# Mutating a nanobody against Jonesia glutaredoxin 2

The target is glutaredoxin 2 from Jonesia, possibly a single domain of it.

Target sequence: MAASDALVVLYSRSTCPLCDDARATVERVCRDVGATWTEILIDDSPSLIAAFGEYVPVVEVGGVQQGFWHIDSQRLRRAVERSQPGG

Starting nanobody, numbered sequentially along its chain: QVQLVESGGGLVQAGGSLRLSCAASGIAVRDHPMAWYRQDPGKQRALVARIKTSGSLIYDDSVKGRFTISRDNAKNTVHLQMNSLKPEDTAVYYCNALDKREHYFYWGQGTQVTVSS

Predicted structure:
């Protein structure tokens, strides 16, 4: 399992009411399409807090942020599928 | 449909300046947080500067005092004035908009900035 090079990254923080739903969506989509994913807590990173603190949960695919707060599963699936070179 | 188109990148010597422009269509820049991000090879896109709808500004510490983000609501553009450029500023720079109603990030195609010593 690739840790630092996962295709999908979920940015979250410890006090995040929307993060459980976003995590469930990311897990389900990535399982369905066979993509790797990981979660990064931004709490200890001032730069990530500046970028994403107001917008967590943030989902990133292939290094490109796609959505925030309420993660749309179909939009995420399409982004993952476009980014998978050969599966 | 929303489109962001960057321009103004190029090759410049260290100590020089560049002005990046982002032309937006399909959204009004006054109504969305607008930002510039950079991407180094093999790395995630990282925030360089953001201008919020309120006019509040956020800068990464490494560019503070050297870069200025601004917007022109009449022309529907966002700019990044990059002064005192260093080789470590070399990256692809992306214009970004947040859509709080759709919970989505819009991105441009990027413009290459290369700073030679």
């Amino acid at each position: 399992m690739a840790a630092s090079d996962a295709l999908v990254v979920l940015y979250s923080r410890s006090t995040c009411p929307l993060c459980d739903d976003a995590r469930a969506t990311v897990e389900r989509v990535c399982r369905d399409v066979g993509a790797t994913w990981t979660e990064i807590l931004i709490d200890d990173s001032p730069s990530l807090i500046a970028a994403f603190g107001e917008y967590v949960p943030v989902v990133e695919v292939g290094g490109v942020q796609q959505g925030f707060w309420h993660i749309d599963s179909q939009r995420l699936r399409r982004a993952v599928e476009r980014s998978q070179p050969g599966g | 449909q929303v489109q962001l188109v960057e321009s103004g990148g190029g090759l410049v010597q260290a100590g020089g300046s560049l002005r990046l422009s982002c032309a937006a269509s399909g959204i009004a820049v006054r109504d969305h947080p607008m930002a510039w991000y950079r991407q180094d090879p093999g790395k995630q896109r990282a925030l360089v500067a953001r201008i919020k709808t309120s006019g509040s500004l956020i800068y990464d510490d490494s560019v503070k005092g050297r870069f200025t983000i601004s917007r022109d609501n009449a022309k529907n553009t966002v700019h990044l004035q990059m002064n005192s450029l260093k080789p470590e500023d070399t990256a692809v720079y992306y214009c970004n908009a947040l859509d709080k109603r759709e919970h989505y990030f819009y991105w441009g195609q990027g413009t290459q900035v290369t700073v030679s010593s």

All structures and binding effects described here are computed predictions rather than measurements.

## 1. I58V

Is I58V predicted to harm binding? No, it is advantageous. The binder's Ile58, in CDR2, only grazes Ala50 in a target helix, whereas valine packs against it. The shorter hydrophobic side chain may settle more comfortably there, although the binder's Tyr104 loses contact with the target's Gln66. This design becomes the template, the basis for further mutations and comparisons.

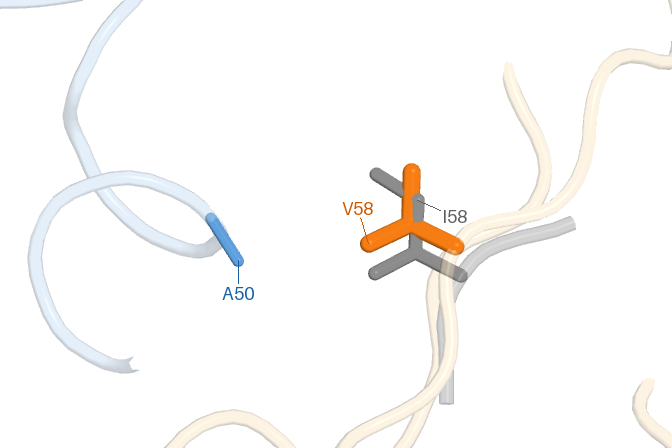
I58V beside the target's Ala50, with the old side chain gray, the new one orange and target residues blue. Throughout, dashed lines are the polar contacts of just the one model drawn; the text counts only contacts that most of the models share.

## 2. R50H

If we swap in R50H, does the modelled binder hold on any differently? Yes, it loses much of its hold. Arg50, in the binder's CDR2, hydrogen-bonds to the backbone of the target's Ala51. Histidine, probably too short to reach, loses that bond and merely brushes the target's Tyr55. The template keeps arginine.

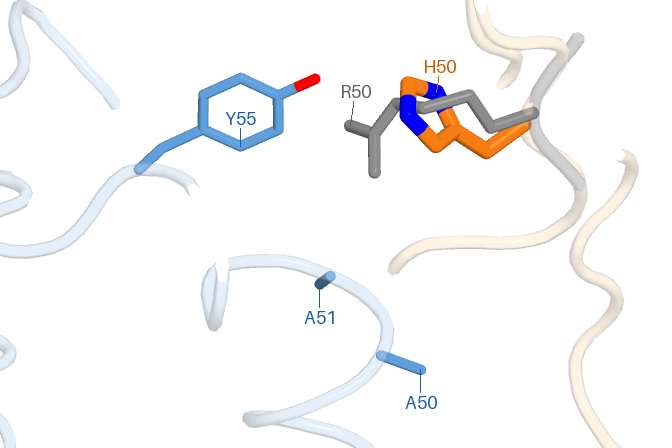
R50H with the target's Ala50, Ala51 and Tyr55.

## 3. R50N

Is R50N expected to at least match the template? No, it falls far short. Asparagine can donate hydrogen bonds, but this design yields no reliable bound structure. Together with the histidine result, this suggests that polarity is not enough, and that arginine's reach or charge matters.

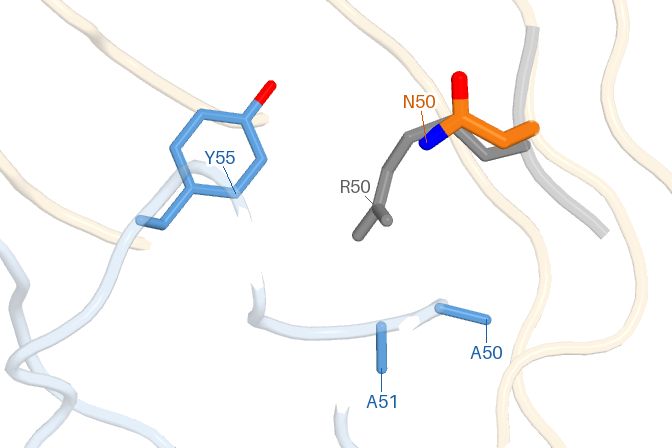
R50N with the target's Ala50, Ala51 and Tyr55.

## 4. F105L

Does F105L weaken predicted binding? Yes, severely. The binder's Phe105, in CDR3, packs against the target's Val58 and the strand from Gln65 to Phe68, while forming a backbone hydrogen bond with Gln66. With leucine, the binder cannot be placed confidently. A smaller, branched side chain probably cannot cover the same surface as a flat ring.

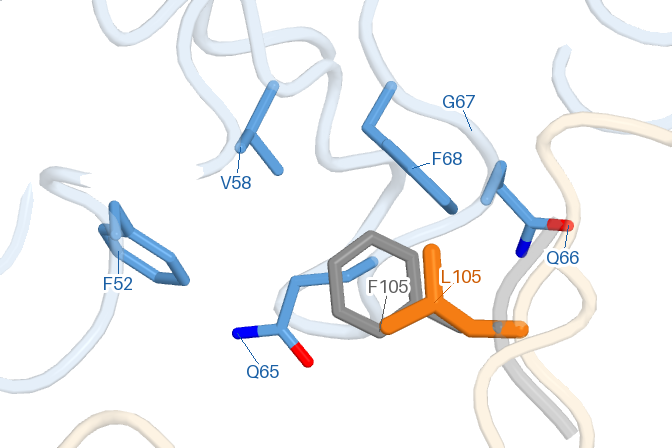
F105L with the target's Phe52, Val58 and Gln65 through Phe68.

## 5. H103S

Does H103S change the predicted grip? Not really; it is about the same. The binder's His103, in CDR3, packs against the target's Trp69 and His70 and bonds backbone to backbone with Phe68. Serine gives up the packing, keeps the bond and adds a hydrogen bond to Phe68's backbone, while the binder's Tyr104 regains Gln66. The ring seems dispensable, but the template stays unchanged.

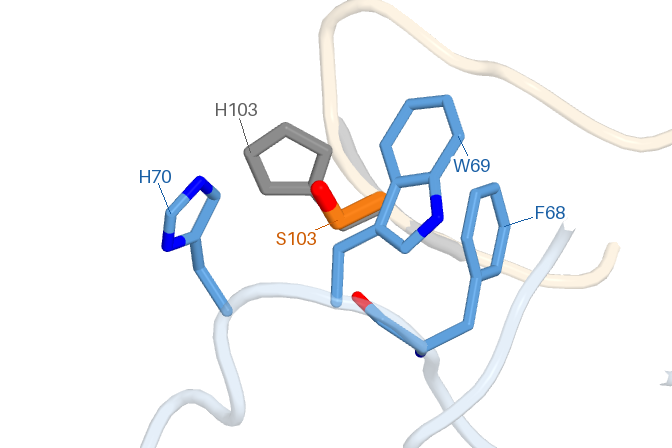
H103S with the target's Phe68, Trp69 and His70.

## 6. H103R

Does H103R clear the bar set by the template? No, its predicted binding is weaker. Arginine keeps histidine's contacts with the target's Phe68, Trp69 and His70, and the binder's Tyr104 again picks up Gln66. The contacts do not explain the decline, though a long, charged side chain may be costly to accommodate here.

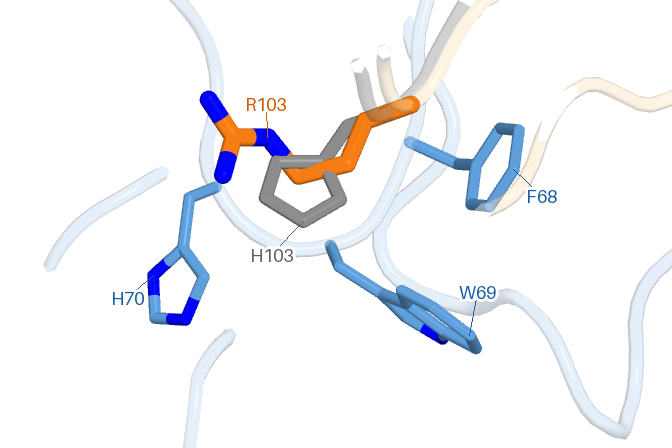
H103R with the target's Phe68, Trp69 and His70.

## 7. Y104L

Is Y104L deleterious to modelled binding? No, it is highly advantageous. At this CDR3 position, tyrosine and leucine both pack against Arg75 in a target helix, so the contacts give no clear reason. Leucine may fit the hydrocarbon stretch of that arginine better than a bulky ring does. This design becomes the template, carrying I58V and Y104L.

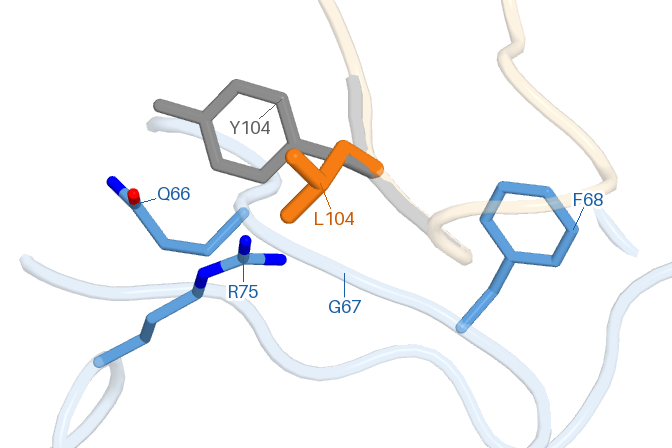
Y104L with the target's Gln66, Gly67, Phe68 and Arg75.

## 8. F105L

With Leu104 in place, does F105L alter the expected hold? Yes, it loosens it greatly. In this template the binder's Phe105 also packs against the target's Phe52. Leucine again leaves no dependable bound structure, so the preference for phenylalanine persists with either neighbor at 104.

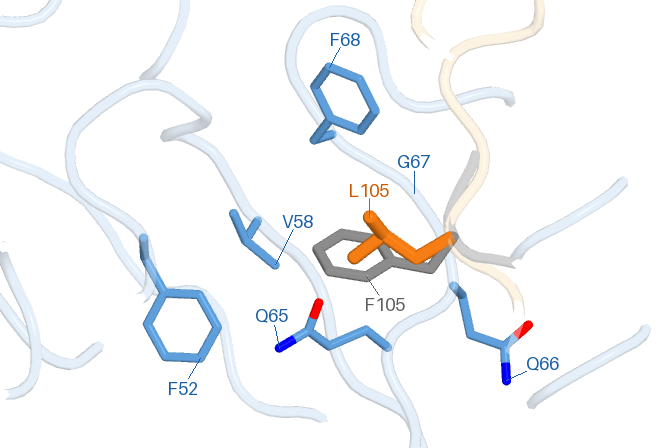
F105L in the Leu104 template, with the target's Phe52, Val58 and Gln65 through Phe68.

## 9. L98I

Is L98I predicted to be at least as good as the template? No, it is far behind. The binder's Leu98, in CDR3, packs against the target's aromatic Tyr55 and Phe68, and so does isoleucine. The differences lie in the binder's framework. Leu47 gains contact with the target's Ala50, but Gln44 leaves Gly63, and Arg45 loses its backbone hydrogen bonds to Gly63 and Gln65. Branching nearer the backbone may shift how the whole binder sits.

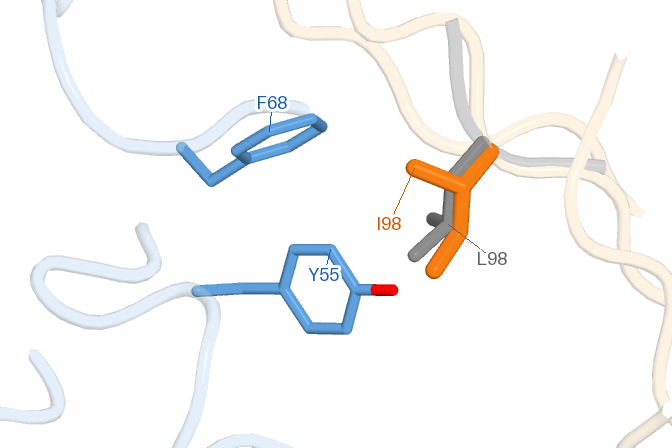
L98I with the target's Tyr55 and Phe68.

## 10. L98V

Does L98V hurt computed binding? Yes, considerably. Valine also packs against the target's Tyr55 and Phe68, yet the same Gln44 and Arg45 contacts disappear. New hydrogen bonds, from the binder's Tyr37 to Ala51 and Gly42 to Ala2, do not compensate, nor does Phe105 reaching Tyr55. Valine branches at the same carbon as isoleucine, supporting the inference that shape matters alongside hydrophobicity.

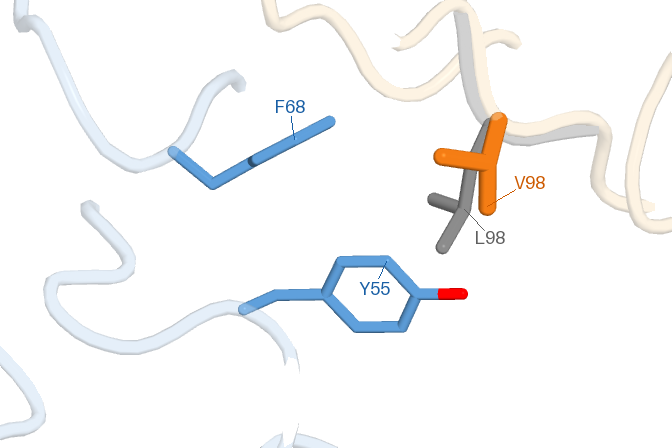
L98V with the target's Tyr55 and Phe68.

## 11. F105W

If we put in F105W, does the modelled grip change? Yes, it becomes much weaker. Tryptophan keeps phenylalanine's contacts and adds a hydrogen bond to the backbone of the target's Gly67. The binder's Tyr37 and Leu47 gain contacts with Ala51 and Ala50, respectively, but Gln44 loses Gly63, and Arg45 loses Gly63 and Val64. The larger ring may tilt the framework away from those target residues.

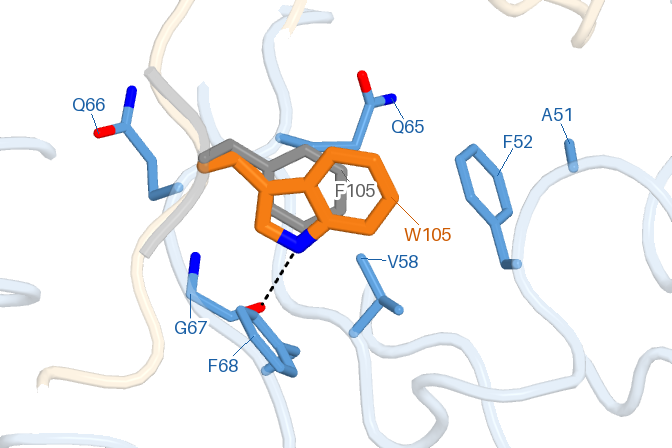
F105W with the target's Ala51, Phe52, Val58 and Gln65 through Phe68.

## 12. D99H and L104F

Do D99H and L104F together meet the template's standard? No, predicted binding falls well below it. At the binder's CDR3 position 99, histidine skims the target's Phe68 just as aspartate does. Phe104 keeps Arg75 and adds Gln66, while the binder's Lys100 loses Phe68. Neither mutation can be blamed individually, though the result fits a preference for leucine over a ring at 104.

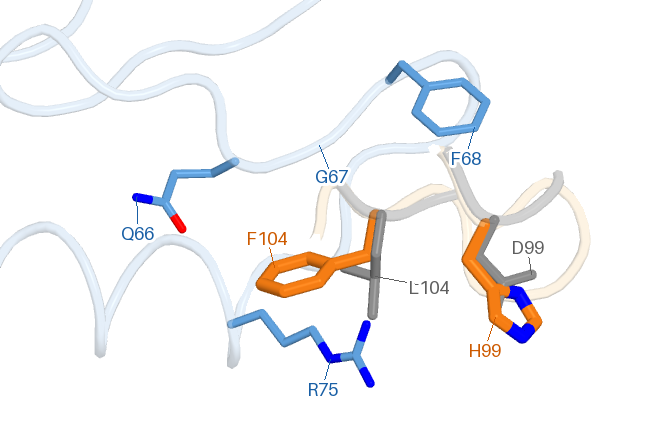
D99H and L104F with the target's Gln66, Gly67, Phe68 and Arg75.

## 13. S56G and L104Y

Are S56G and L104Y predicted to be detrimental? Yes, strongly. Neither serine nor glycine at the binder's CDR2 position 56 makes lasting contact with the target. Tyr104 packs against Gln66 as well as Arg75. Because L104Y undoes the mutation from design 7, it is the likely cause, although glycine could also loosen CDR2.

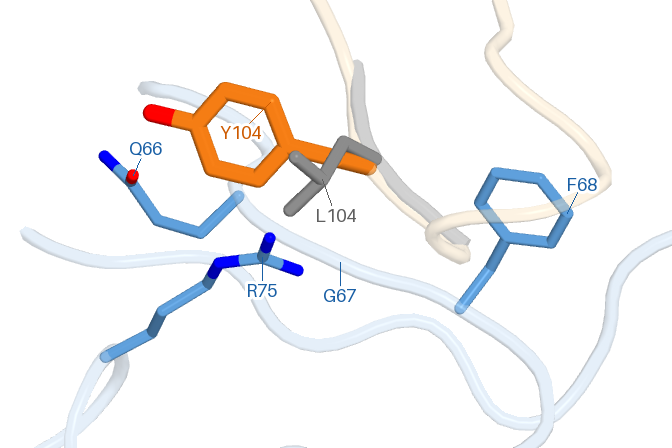
L104Y with the target's Gln66, Gly67, Phe68 and Arg75.

## 14. D99S and H103G

With D99S and H103G, is the binder expected to hold on any differently? Yes, it holds on better. Ser99, like aspartate, has only glancing contact with the target's Phe68. Gly103 gives up histidine's packing on His70 but keeps the backbone bond with Phe68, and the binder's Lys100 loses Phe68. The contacts do not account for the gain. Glycine's flexibility or the removal of aspartate's charge might help, but the effects cannot be separated. Both mutations enter the template.

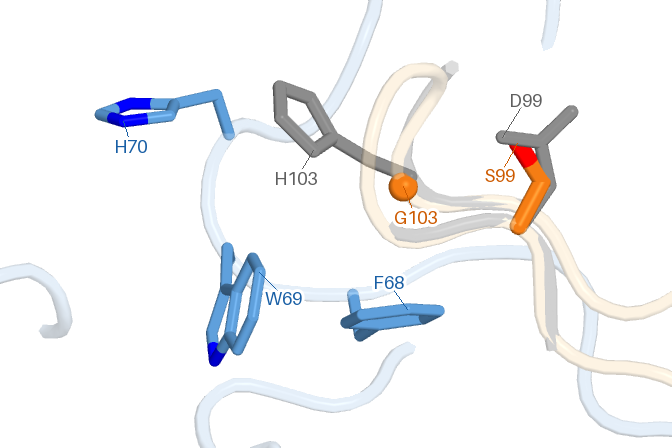
D99S and H103G with the target's Phe68, Trp69 and His70.

## 15. G103L and L104W

Can G103L with L104W equal the template's predicted binding? No, it misses by a wide margin. Leu103 keeps the backbone bond and adds packing on the target's Phe68, Trp69 and His70. Trp104 reaches Gln66 and Gly67 besides Arg75, and the backbone of the binder's Glu102 bonds to Arg75. However, the binder's Phe105 loses Phe52. The added bulk may displace CDR3, though either mutation could be responsible.

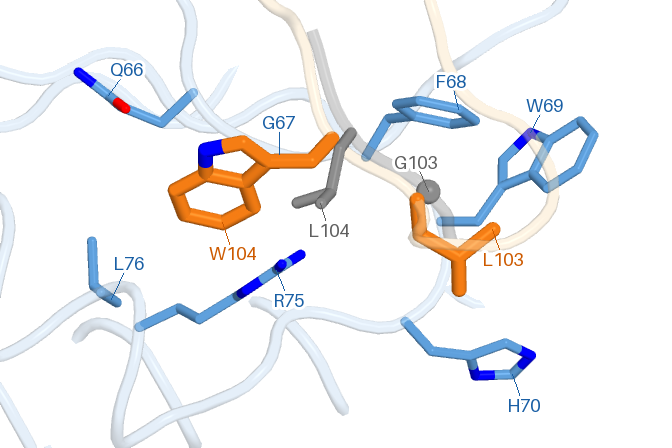
G103L and L104W with the target's Gln66 through His70, Arg75 and Leu76.

## 16. L98R

Is L98R harmful to predicted binding? Yes, very. The binder's Leu98 rests against the target's Tyr55 and Phe68, but with arginine no convincing complex emerges. Although arginine can stack on aromatic rings, its length and charge probably suit this hydrophobic spot poorly.

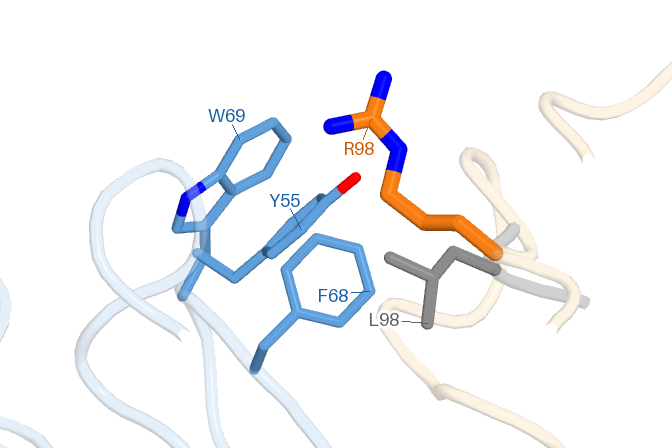
L98R with the target's Tyr55, Phe68 and Trp69.

## 17. F105Y

Does swapping in F105Y affect the computed hold? Yes, much of it is lost. Tyrosine adds only a hydroxyl to the binder's ring, yet the bound arrangement becomes uncertain. The site lined by the target's Phe52, Val58 and Phe68 may offer that group neither room nor a hydrogen-bonding partner. The template keeps phenylalanine.

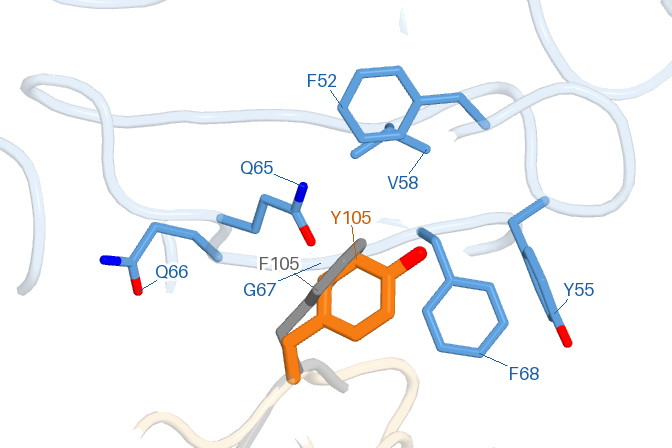
F105Y with the target's Phe52, Tyr55, Val58 and Gln65 through Phe68.

## What the target wants from a binder

Design 14 is the best overall, carrying I58V, D99S, H103G and Y104L. Its interface is modelled with confidence, and its predicted binding is far better than the starting nanobody's.

Final sequence: QVQLVESGGGLVQAGGSLRLSCAASGIAVRDHPMAWYRQDPGKQRALVARIKTSGSLVYDDSVKGRFTISRDNAKNTVHLQMNSLKPEDTAVYYCNALSKREGLFYWGQGTQVTVSS

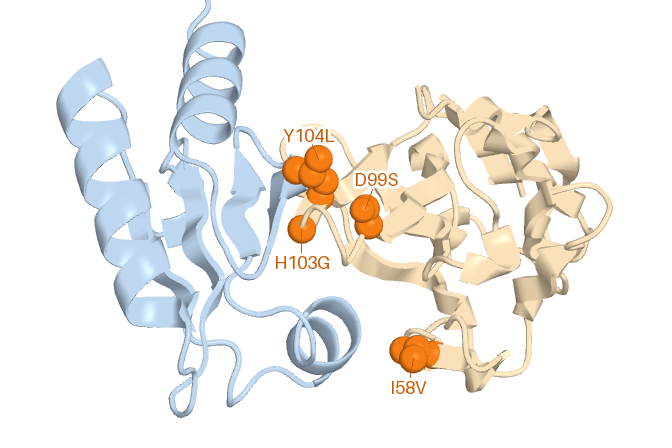
The final complex, with the target pale blue, the binder pale orange and side chains that differ from the start as orange spheres.

The predictions favor a CDR3 that lies along the target's Gln65 to Phe68 strand, with backbone hydrogen bonds from binder positions 103 and 105. Position 105 wants phenylalanine, since leucine, tyrosine and tryptophan all fare much worse. Position 98 wants leucine against Tyr55 and Phe68, rather than isoleucine, valine or arginine. Position 104 favors leucine over aromatic rings beside Arg75. Position 103 can be small: serine is neutral, and glycine helps when paired with Ser99.

In CDR2, the predictions favor Val58 against the target's Ala50, and the long Arg50 reaching Ala51's backbone. Other binder contacts persist but are untested by mutation: Lys52 forms a salt bridge with Glu54, Lys100 packs on Trp69, Leu47 packs on Ala51, and Gln44, Arg45 and Trp107 together cover Glu60 and Gly63 through Gln65.

Avoid shortening Arg50, adding bulk at 103 to 105, or pulling the framework away from the target's Gly63. Several designs gain contacts yet lose predicted binding, so precise fit appears to matter more here than extra contact.